Side-chain swaps in a nanobody against ribosomal protein bS18

The target is small ribosomal subunit protein bS18: MAQQRRGGFKRRKKFDYIAANKIEYVDYKDTELLSRFVSERGKILPRRVTGTSAKNQRKVTTAIKRARVMALMPYVNED

The starting nanobody is: QVQLQESGGGLVQAGSSLRLACAATGSISRPFGMGWYRQAPGKQRGMVAIIFKAGFTKYADSVKGRFTISRDNAKNTVYLQMNSLKPEDTATYYCHAKYFRGGYPGGPDDDYWGQGTQVTVSS

Here is the predicted structure of the unmutated complex.
Amino acid sequence: MAQQRRGGFKRRKKFDYIAANKIEYVDYKDTELLSRFVSERGKILPRRVTGTSAKNQRKVTTAIKRARVMALMPYVNED
Amino acid sequence: QVQLQESGGGLVQAGSSLRLACAATGSISRPFGMGWYRQAPGKQRGMVAIIFKAGFTKYADSVKGRFTISRDNAKNTVYLQMNSLKPEDTATYYCHAKYFRGGYPGGPDDDYWGQGTQVTVSS
Repeated sequence: MAQQRRGGFKRRKKFDYIAANKIEYVDYKDTELLSRFVSERGKILPRRVTGTSAKNQRKVTTAIKRARVMALMPYVNED
Repeated sequence: QVQLQESGGGLVQAGSSLRLACAATGSISRPFGMGWYRQAPGKQRGMVAIIFKAGFTKYADSVKGRFTISRDNAKNTVYLQMNSLKPEDTATYYCHAKYFRGGYPGGPDDDYWGQGTQVTVSS
């Protein structure tokens, strides 16, 4: 039955973290939450990588841009 | 299996400095967040300082300006520089590491804790 489960162990189901955790408001001051959505260099990760819906991606992107303006998160690290 | 090794605690006088270190071993993926929580007798464990992916940091208000968290190039070791220590900083300090389960940022997290190191600040 394990090998007959569609998706198997190596097929991790990508899902929208914002929706799955019932996050209604994406707070630009919540740098822990926002850090899930940036690379090690600080680039905003695309939806295909995180599984985020288009709606929630817009919320996350807006919050990250605000966090950068408020100096809570860096812009993309170009070093 | 992830293991966290803390070091650097001790007994010091108020106004002194200490540097805590924590190394994470046992996983091929890197933690997305590492830092310290502390617990004094009779109190709940509270966040002190955490460093996240891309170098983002978060500090408890009570330690801002006095404590600095940093990560070395190995990236699985973090340091807490604790300056201007006060008796109120006396607590057991627990290293904490947060990993994406299976390395996937869209999914749930796994949290790991160290055994704790005692910091005692005498007046």

Numbering is sequential along each chain, with no antibody scheme applied. Every structure and binding outcome here is computed, and none is measured.

The site centres on a target helix carrying Glu32, Ser35 and Arg36, followed by a loop through Val38 and Glu40. The nanobody's CDR2 lies along this stretch and reaches target Met73 and Pro74, while framework Arg71 forms a salt bridge with target Glu40. Phe32 of CDR1 rests on the helix. CDR3 surrounds target Arg36 with Phe100, Asp109 and backbone hydrogen bonds, and extends towards target Phe15 and Thr50. Each variant is built on and compared with the incumbent, the best design so far.

The first variant, p.Lys53Pro in CDR2, scores below the starting design. Lys53 hydrogen-bonds to the backbone of target Val38 and packs on Ser39 and Glu40. Proline has no donor and restricts the loop, which may be why the complex cannot be placed reliably.

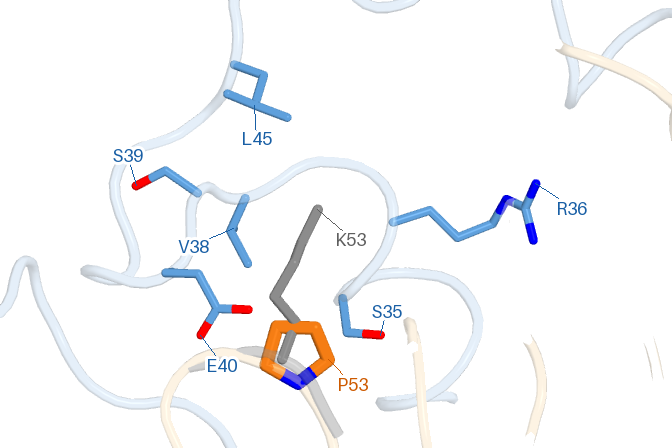
The p.Lys53Pro swap, overlaid on the earlier pose near target Val38, Ser39 and Glu40, with the old side chain gray, the new one orange and target residues blue. Here and below, any dashes link polar atoms that lie close in one sampled model; some don't hold up in repeat predictions, and the text doesn't count them.

In CDR3, p.Pro105Trp is predicted to impair binding. Pro105 hydrogen-bonds through its backbone to target Arg36, and with tryptophan the pose becomes uncertain. The large indole probably crowds this turn.

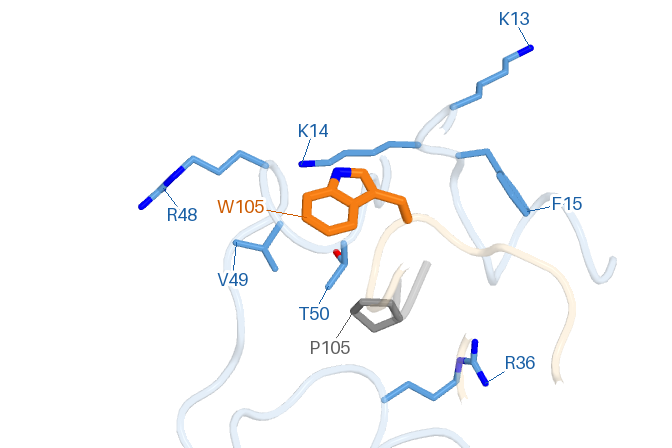
The p.Pro105Trp swap, overlaid on the earlier pose near target Arg36, Val49 and Thr50.

Back in CDR2, p.Lys53Trp underperforms badly in silico. Again no dependable pose emerges. A rigid ring system seems a poor substitute for a flexible chain that can deliver a donor to the backbone of target Val38.

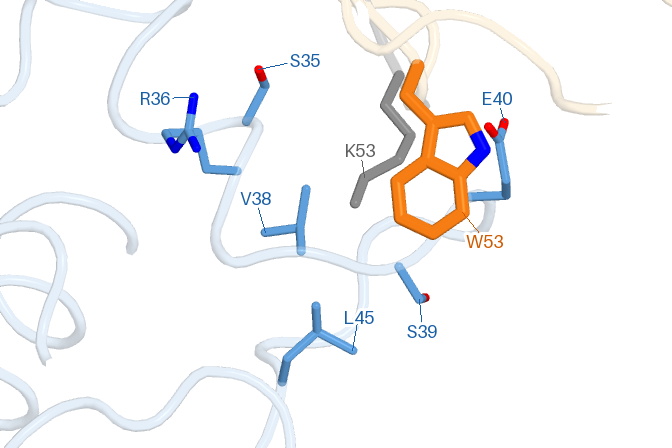
The p.Lys53Trp swap, overlaid on the earlier pose near target Val38, Ser39 and Glu40.

The CDR2 pair p.Phe52Val + p.Lys58Ser scores far below the starting design. Phe52 packs on target Glu32, while Lys58 has no steady contact. Shortening both leaves the docking unresolved, perhaps through lost packing or lost positive charge, but the two effects cannot be separated.

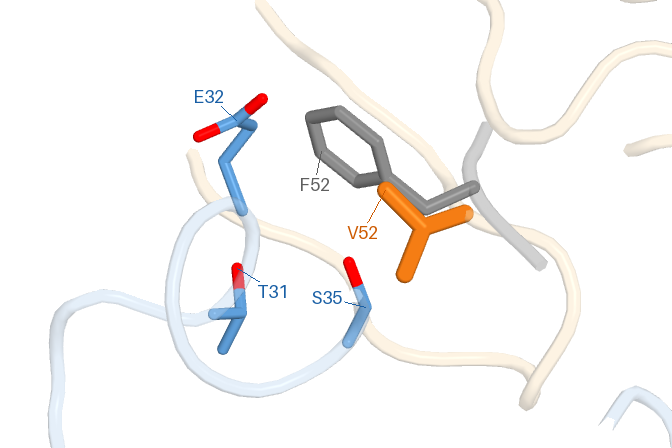
The p.Phe52Val swap beside target Thr31, Glu32 and Ser35.

With p.Gly102Asp + p.Tyr104Leu in CDR3, predicted binding is essentially unchanged. Asp102 makes a salt bridge with target Arg12, where glycine had no steady partner. Leu104 gives up the tyrosine's packing on target Lys14 and Thr50 and its hydrogen bonds to the Phe15 and Thr50 backbone, leaving only glancing contacts. Gain and loss may cancel, and the starting design stays.

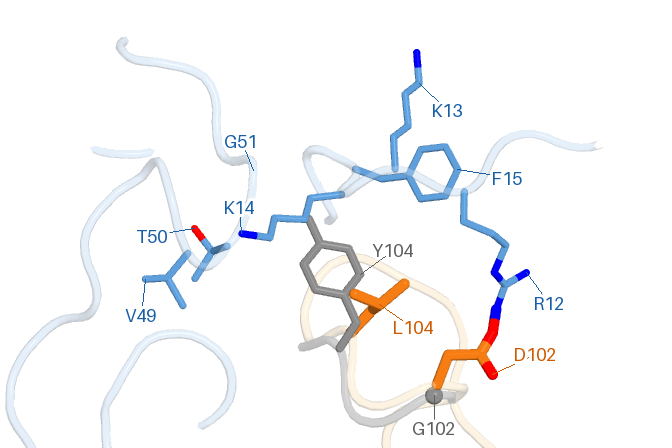
The p.Gly102Asp + p.Tyr104Leu swaps near target Arg12, Lys14, Phe15 and Thr50.

The variant p.Phe56Ile + p.Pro105Val outperforms the starting design in silico and becomes the incumbent. In CDR2, Ile56 keeps the phenylalanine's packing on target Ser35, Met73 and Pro74 and adds Thr31. Val105 keeps the backbone hydrogen bond to target Arg36 and now packs on Arg36 and Thr50. Binder Lys58 also gains a salt bridge with target Glu32, though Lys53 slips off Ser39. Compact, branched side chains appear to suit both spots, but neither swap can be credited alone.

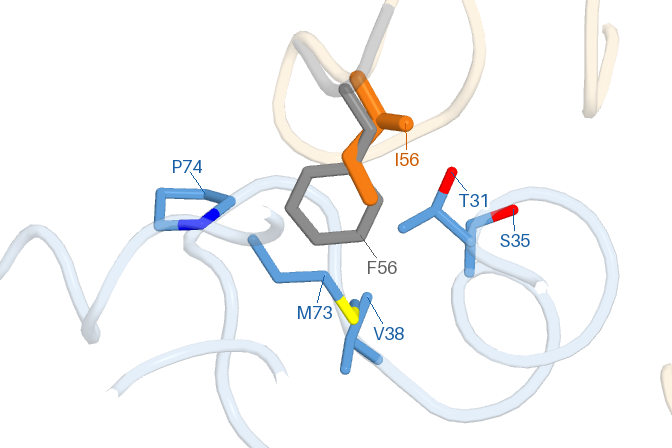
The p.Phe56Ile swap among target Thr31, Ser35, Met73 and Pro74.

Next, p.Phe32Leu + p.Lys58Arg is predicted to impair binding severely. In the incumbent, binder Phe32 packs on target Ser35 and Arg36, and Lys58 pairs with target Glu32. The swaps preserve hydrophobicity and charge respectively, yet no trustworthy pose results. Shape may matter at either position, but the contacts do not settle it.

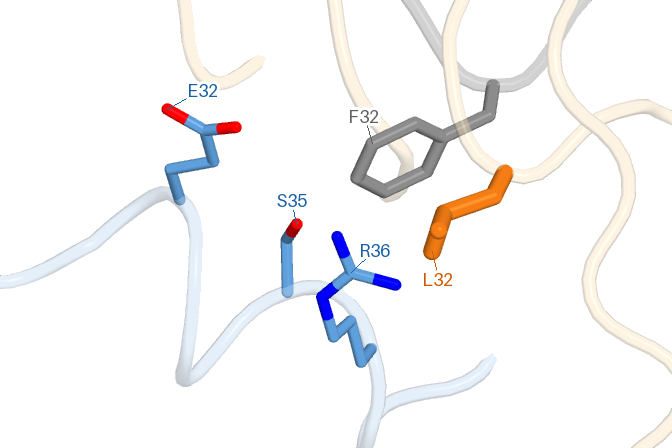
The p.Phe32Leu swap beside target Glu32, Ser35 and Arg36.

The combination p.Phe52Met + p.Tyr104Asn scores about level with the incumbent and is not kept. Met52 holds the packing on target Glu32 and adds Ser35, and binder Ile50 also meets Glu32. Asn104 only brushes target Phe15, losing the tyrosine's hold on Thr50, and Val105 stops packing on target Arg36. This is another variant that does without Tyr104 at little apparent cost.

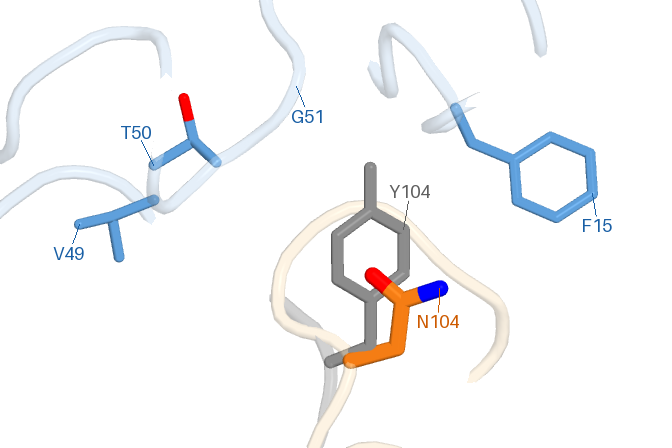
The p.Tyr104Asn swap near target Phe15, Val49 and Thr50.

On its own, p.Lys53Arg is predicted to improve binding and is carried forward. Lysine hydrogen-bonds to the backbone of target Val38; arginine keeps that bond, adds the backbone of Arg36 and packs on Glu40. Its guanidinium spreads donors over a wider arc, which plausibly suits exposed carbonyls where the helix gives way to the loop.

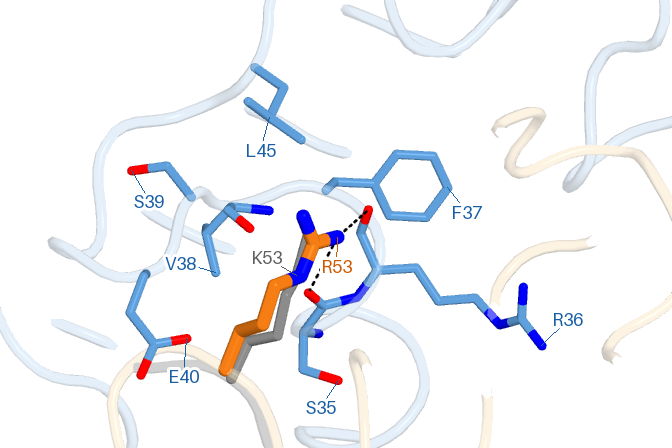
The p.Lys53Arg swap beside target Arg36, Val38 and Glu40.

The pair p.Arg53Ser + p.Gly103Leu scores far below this incumbent. Ser53 packs on target Ser35 and Val38 but makes none of the arginine's hydrogen bonds, and binder Phe52 loses target Ser35. In CDR3, Leu103 merely grazes target Arg12. A donor too short to reach is a likely cause, although replacing a flexible glycine could contribute.

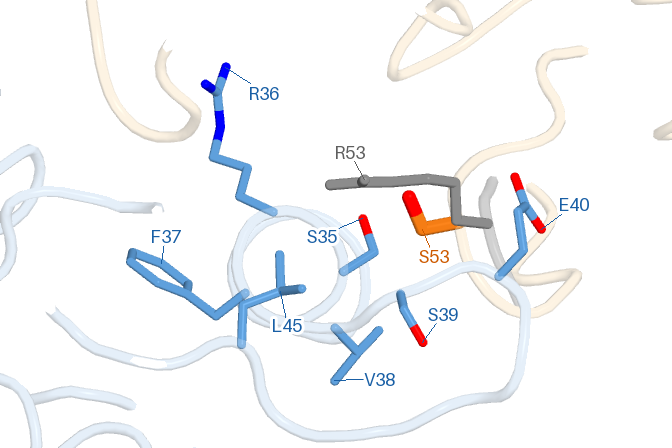
The p.Arg53Ser swap beside target Ser35, Arg36, Val38 and Glu40.

In CDR1, p.Ile28Ser + p.Phe32His outperforms the incumbent in silico and replaces it. Position 28 has no steady target contact before or after, and His32 only skims target Arg36, on which the phenylalanine packed. The contacts do not explain the gain; an effect on the loop's own conformation is possible.

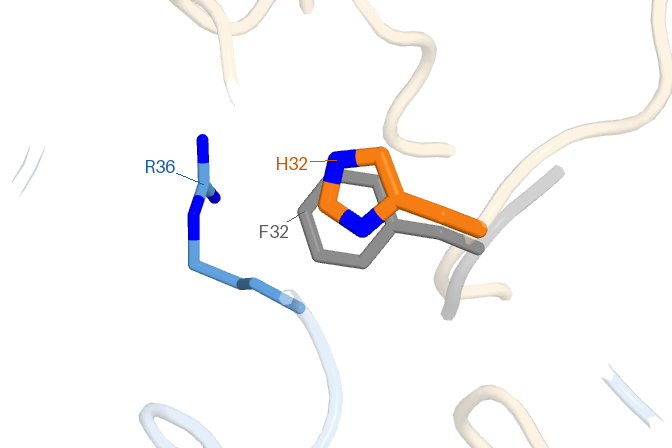
The p.Phe32His swap beside target Arg36.

In CDR3, p.Tyr104Glu + p.Asp109Trp underperforms by a wide margin in silico. Tyr104 by now packs on target Arg12, whereas Glu104 makes only fleeting contact with target residues 12 to 15. Trp109 packs on target Arg36 but cannot replace the aspartate's salt bridge. Binder His32 gains contacts with target Ser35 and Arg36, while binder Ala54 loses its backbone hydrogen bond to target Glu40.

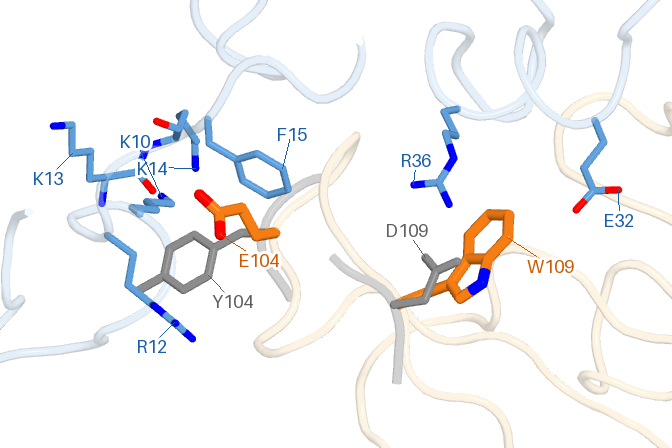
The p.Tyr104Glu + p.Asp109Trp swaps near target Arg12, Lys14, Phe15 and Arg36.

At the same positions, p.Tyr104Ala + p.Asp109Phe scores below the incumbent. Ala104 hardly reaches target Arg12, and Phe109 again trades the salt bridge with Arg36 for packing. New hydrogen bonds from binder His32 to target Ser35 and from binder Ala54 to the target Glu40 backbone do not compensate. Since earlier variants tolerate losing Tyr104, the missing carboxylate is the likelier cause, though no variant isolates it.

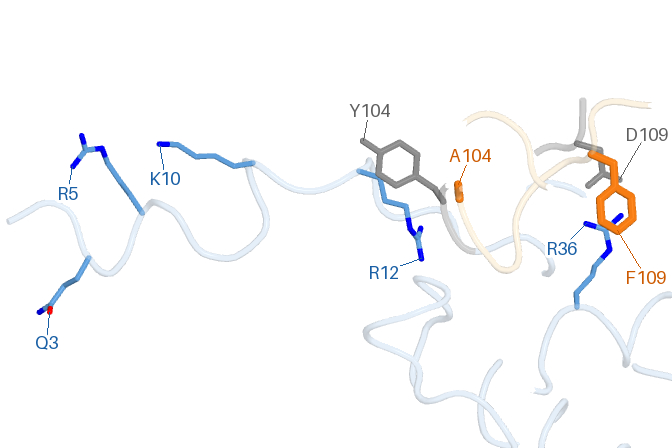
The p.Tyr104Ala + p.Asp109Phe swaps near target Arg12 and Arg36.

The single swap p.Arg53Leu is predicted to impair binding. Leucine loses the hydrogen bond to the target Val38 backbone and the packing on Glu40, sitting only loosely against the loop. Neighbouring Ala54 loses its hydrogen bond to target Glu40 too. Taken with the other swaps here, this suggests that position 53 needs both reach and a positively charged donor.

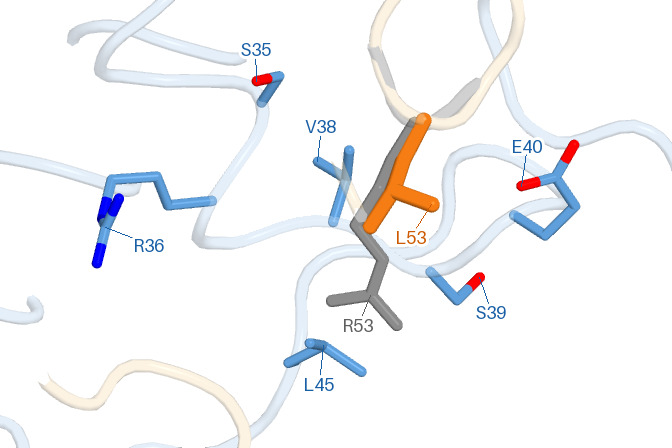
The p.Arg53Leu swap beside target Ser35, Val38, Ser39 and Glu40.

The variant p.Ala54Arg + p.Tyr104His scores far below the incumbent. Ala54 bonds through its backbone to target Glu40, Tyr104 packs on target Arg12, and with both changed the pose is no longer well defined. Arginine may be too large so close to the target loop, but the histidine cannot be excluded.

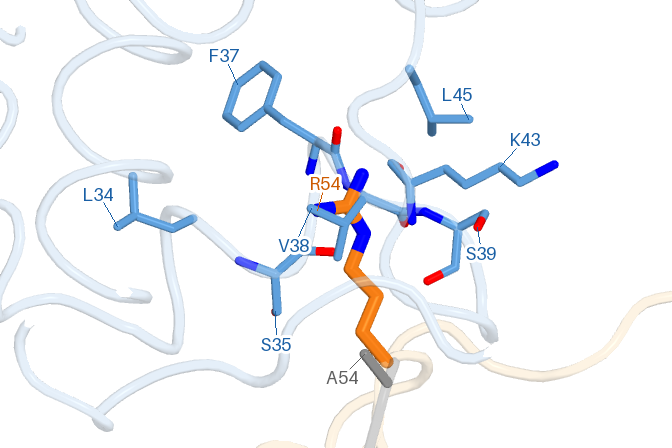
The p.Ala54Arg swap, overlaid on the earlier pose near target Val38, Ser39, Lys43 and Leu45.

The charge reversal p.Lys58Glu in CDR2 is predicted to impair binding greatly. Lys58 forms a salt bridge with target Glu32, and the variant finds no convincing pose. Repulsion between facing carboxylates is the natural reading.

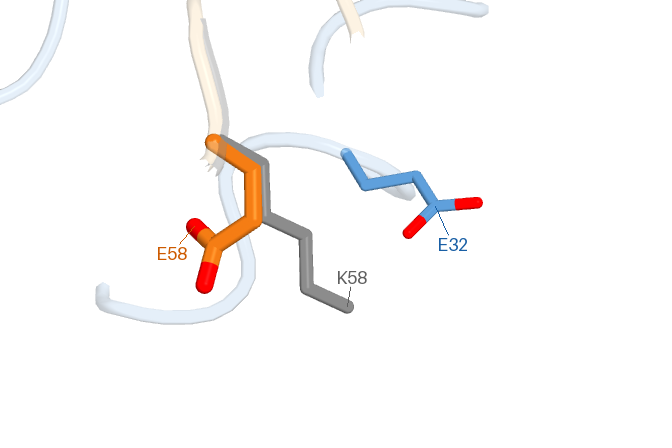
The p.Lys58Glu swap, overlaid on the earlier pose beside target Glu32.

In CDR3, p.Phe100Glu underperforms heavily in silico. Glu100 forms a salt bridge with target Arg36 in place of the ring's packing, but the rest of the interface shifts. Binder Arg53 moves its hydrogen bond from the backbone of target Val38 to that of Arg36, Ala54 lets go of target Glu40, and Tyr104 leaves target Arg12, despite some new packing by binder His32 and Val105. With Asp109 already supplying a counter-charge, the ring is probably worth more than another acid.

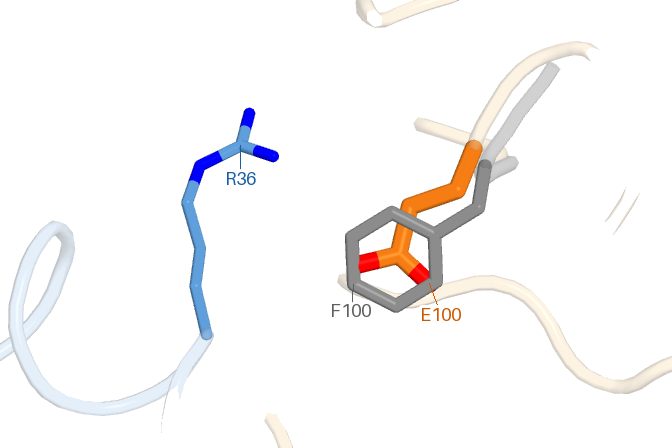
The p.Phe100Glu swap beside target Arg36.

The best design carries p.Ile28Ser + p.Phe32His + p.Lys53Arg + p.Phe56Ile + p.Pro105Val. It scores far above the start, and its interface is predicted with confidence. Its sequence is: QVQLQESGGGLVQAGSSLRLACAATGSSSRPHGMGWYRQAPGKQRGMVAIIFRAGITKYADSVKGRFTISRDNAKNTVYLQMNSLKPEDTATYYCHAKYFRGGYVGGPDDDYWGQGTQVTVSS

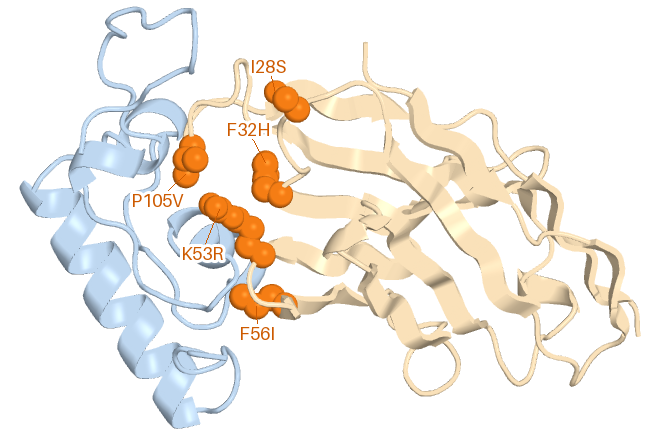
The final complex, with the target pale blue, the binder pale orange and the side chains that differ from the start as orange spheres.

Against this target, the predictions favor a CDR2 that matches the helix and the loop after it. Position 53 needs a long, positive donor for the backbone of target Val38, with arginine ahead of lysine. Binder Lys58 and Arg71 pair with target Glu32 and Glu40, and the small Ala54 adds a backbone bond to Glu40. Phenylalanine, or possibly methionine, at 52 covers target Glu32 and Ser35, and isoleucine at 56 fits the patch around target Met73 and Pro74.

In CDR3, the predictions favor holding target Arg36 with a ring at 100, an acid at 109 and the backbone of Gly107. Val105 and Pro108 add compact packing on target Val49 and Phe15, while position 104 appears more forgiving. They disfavor proline, tryptophan, leucine and probably serine at 53, an acid at 58 or 100, tryptophan at 105 and, less certainly, an aromatic at 109 or a long side chain at 54.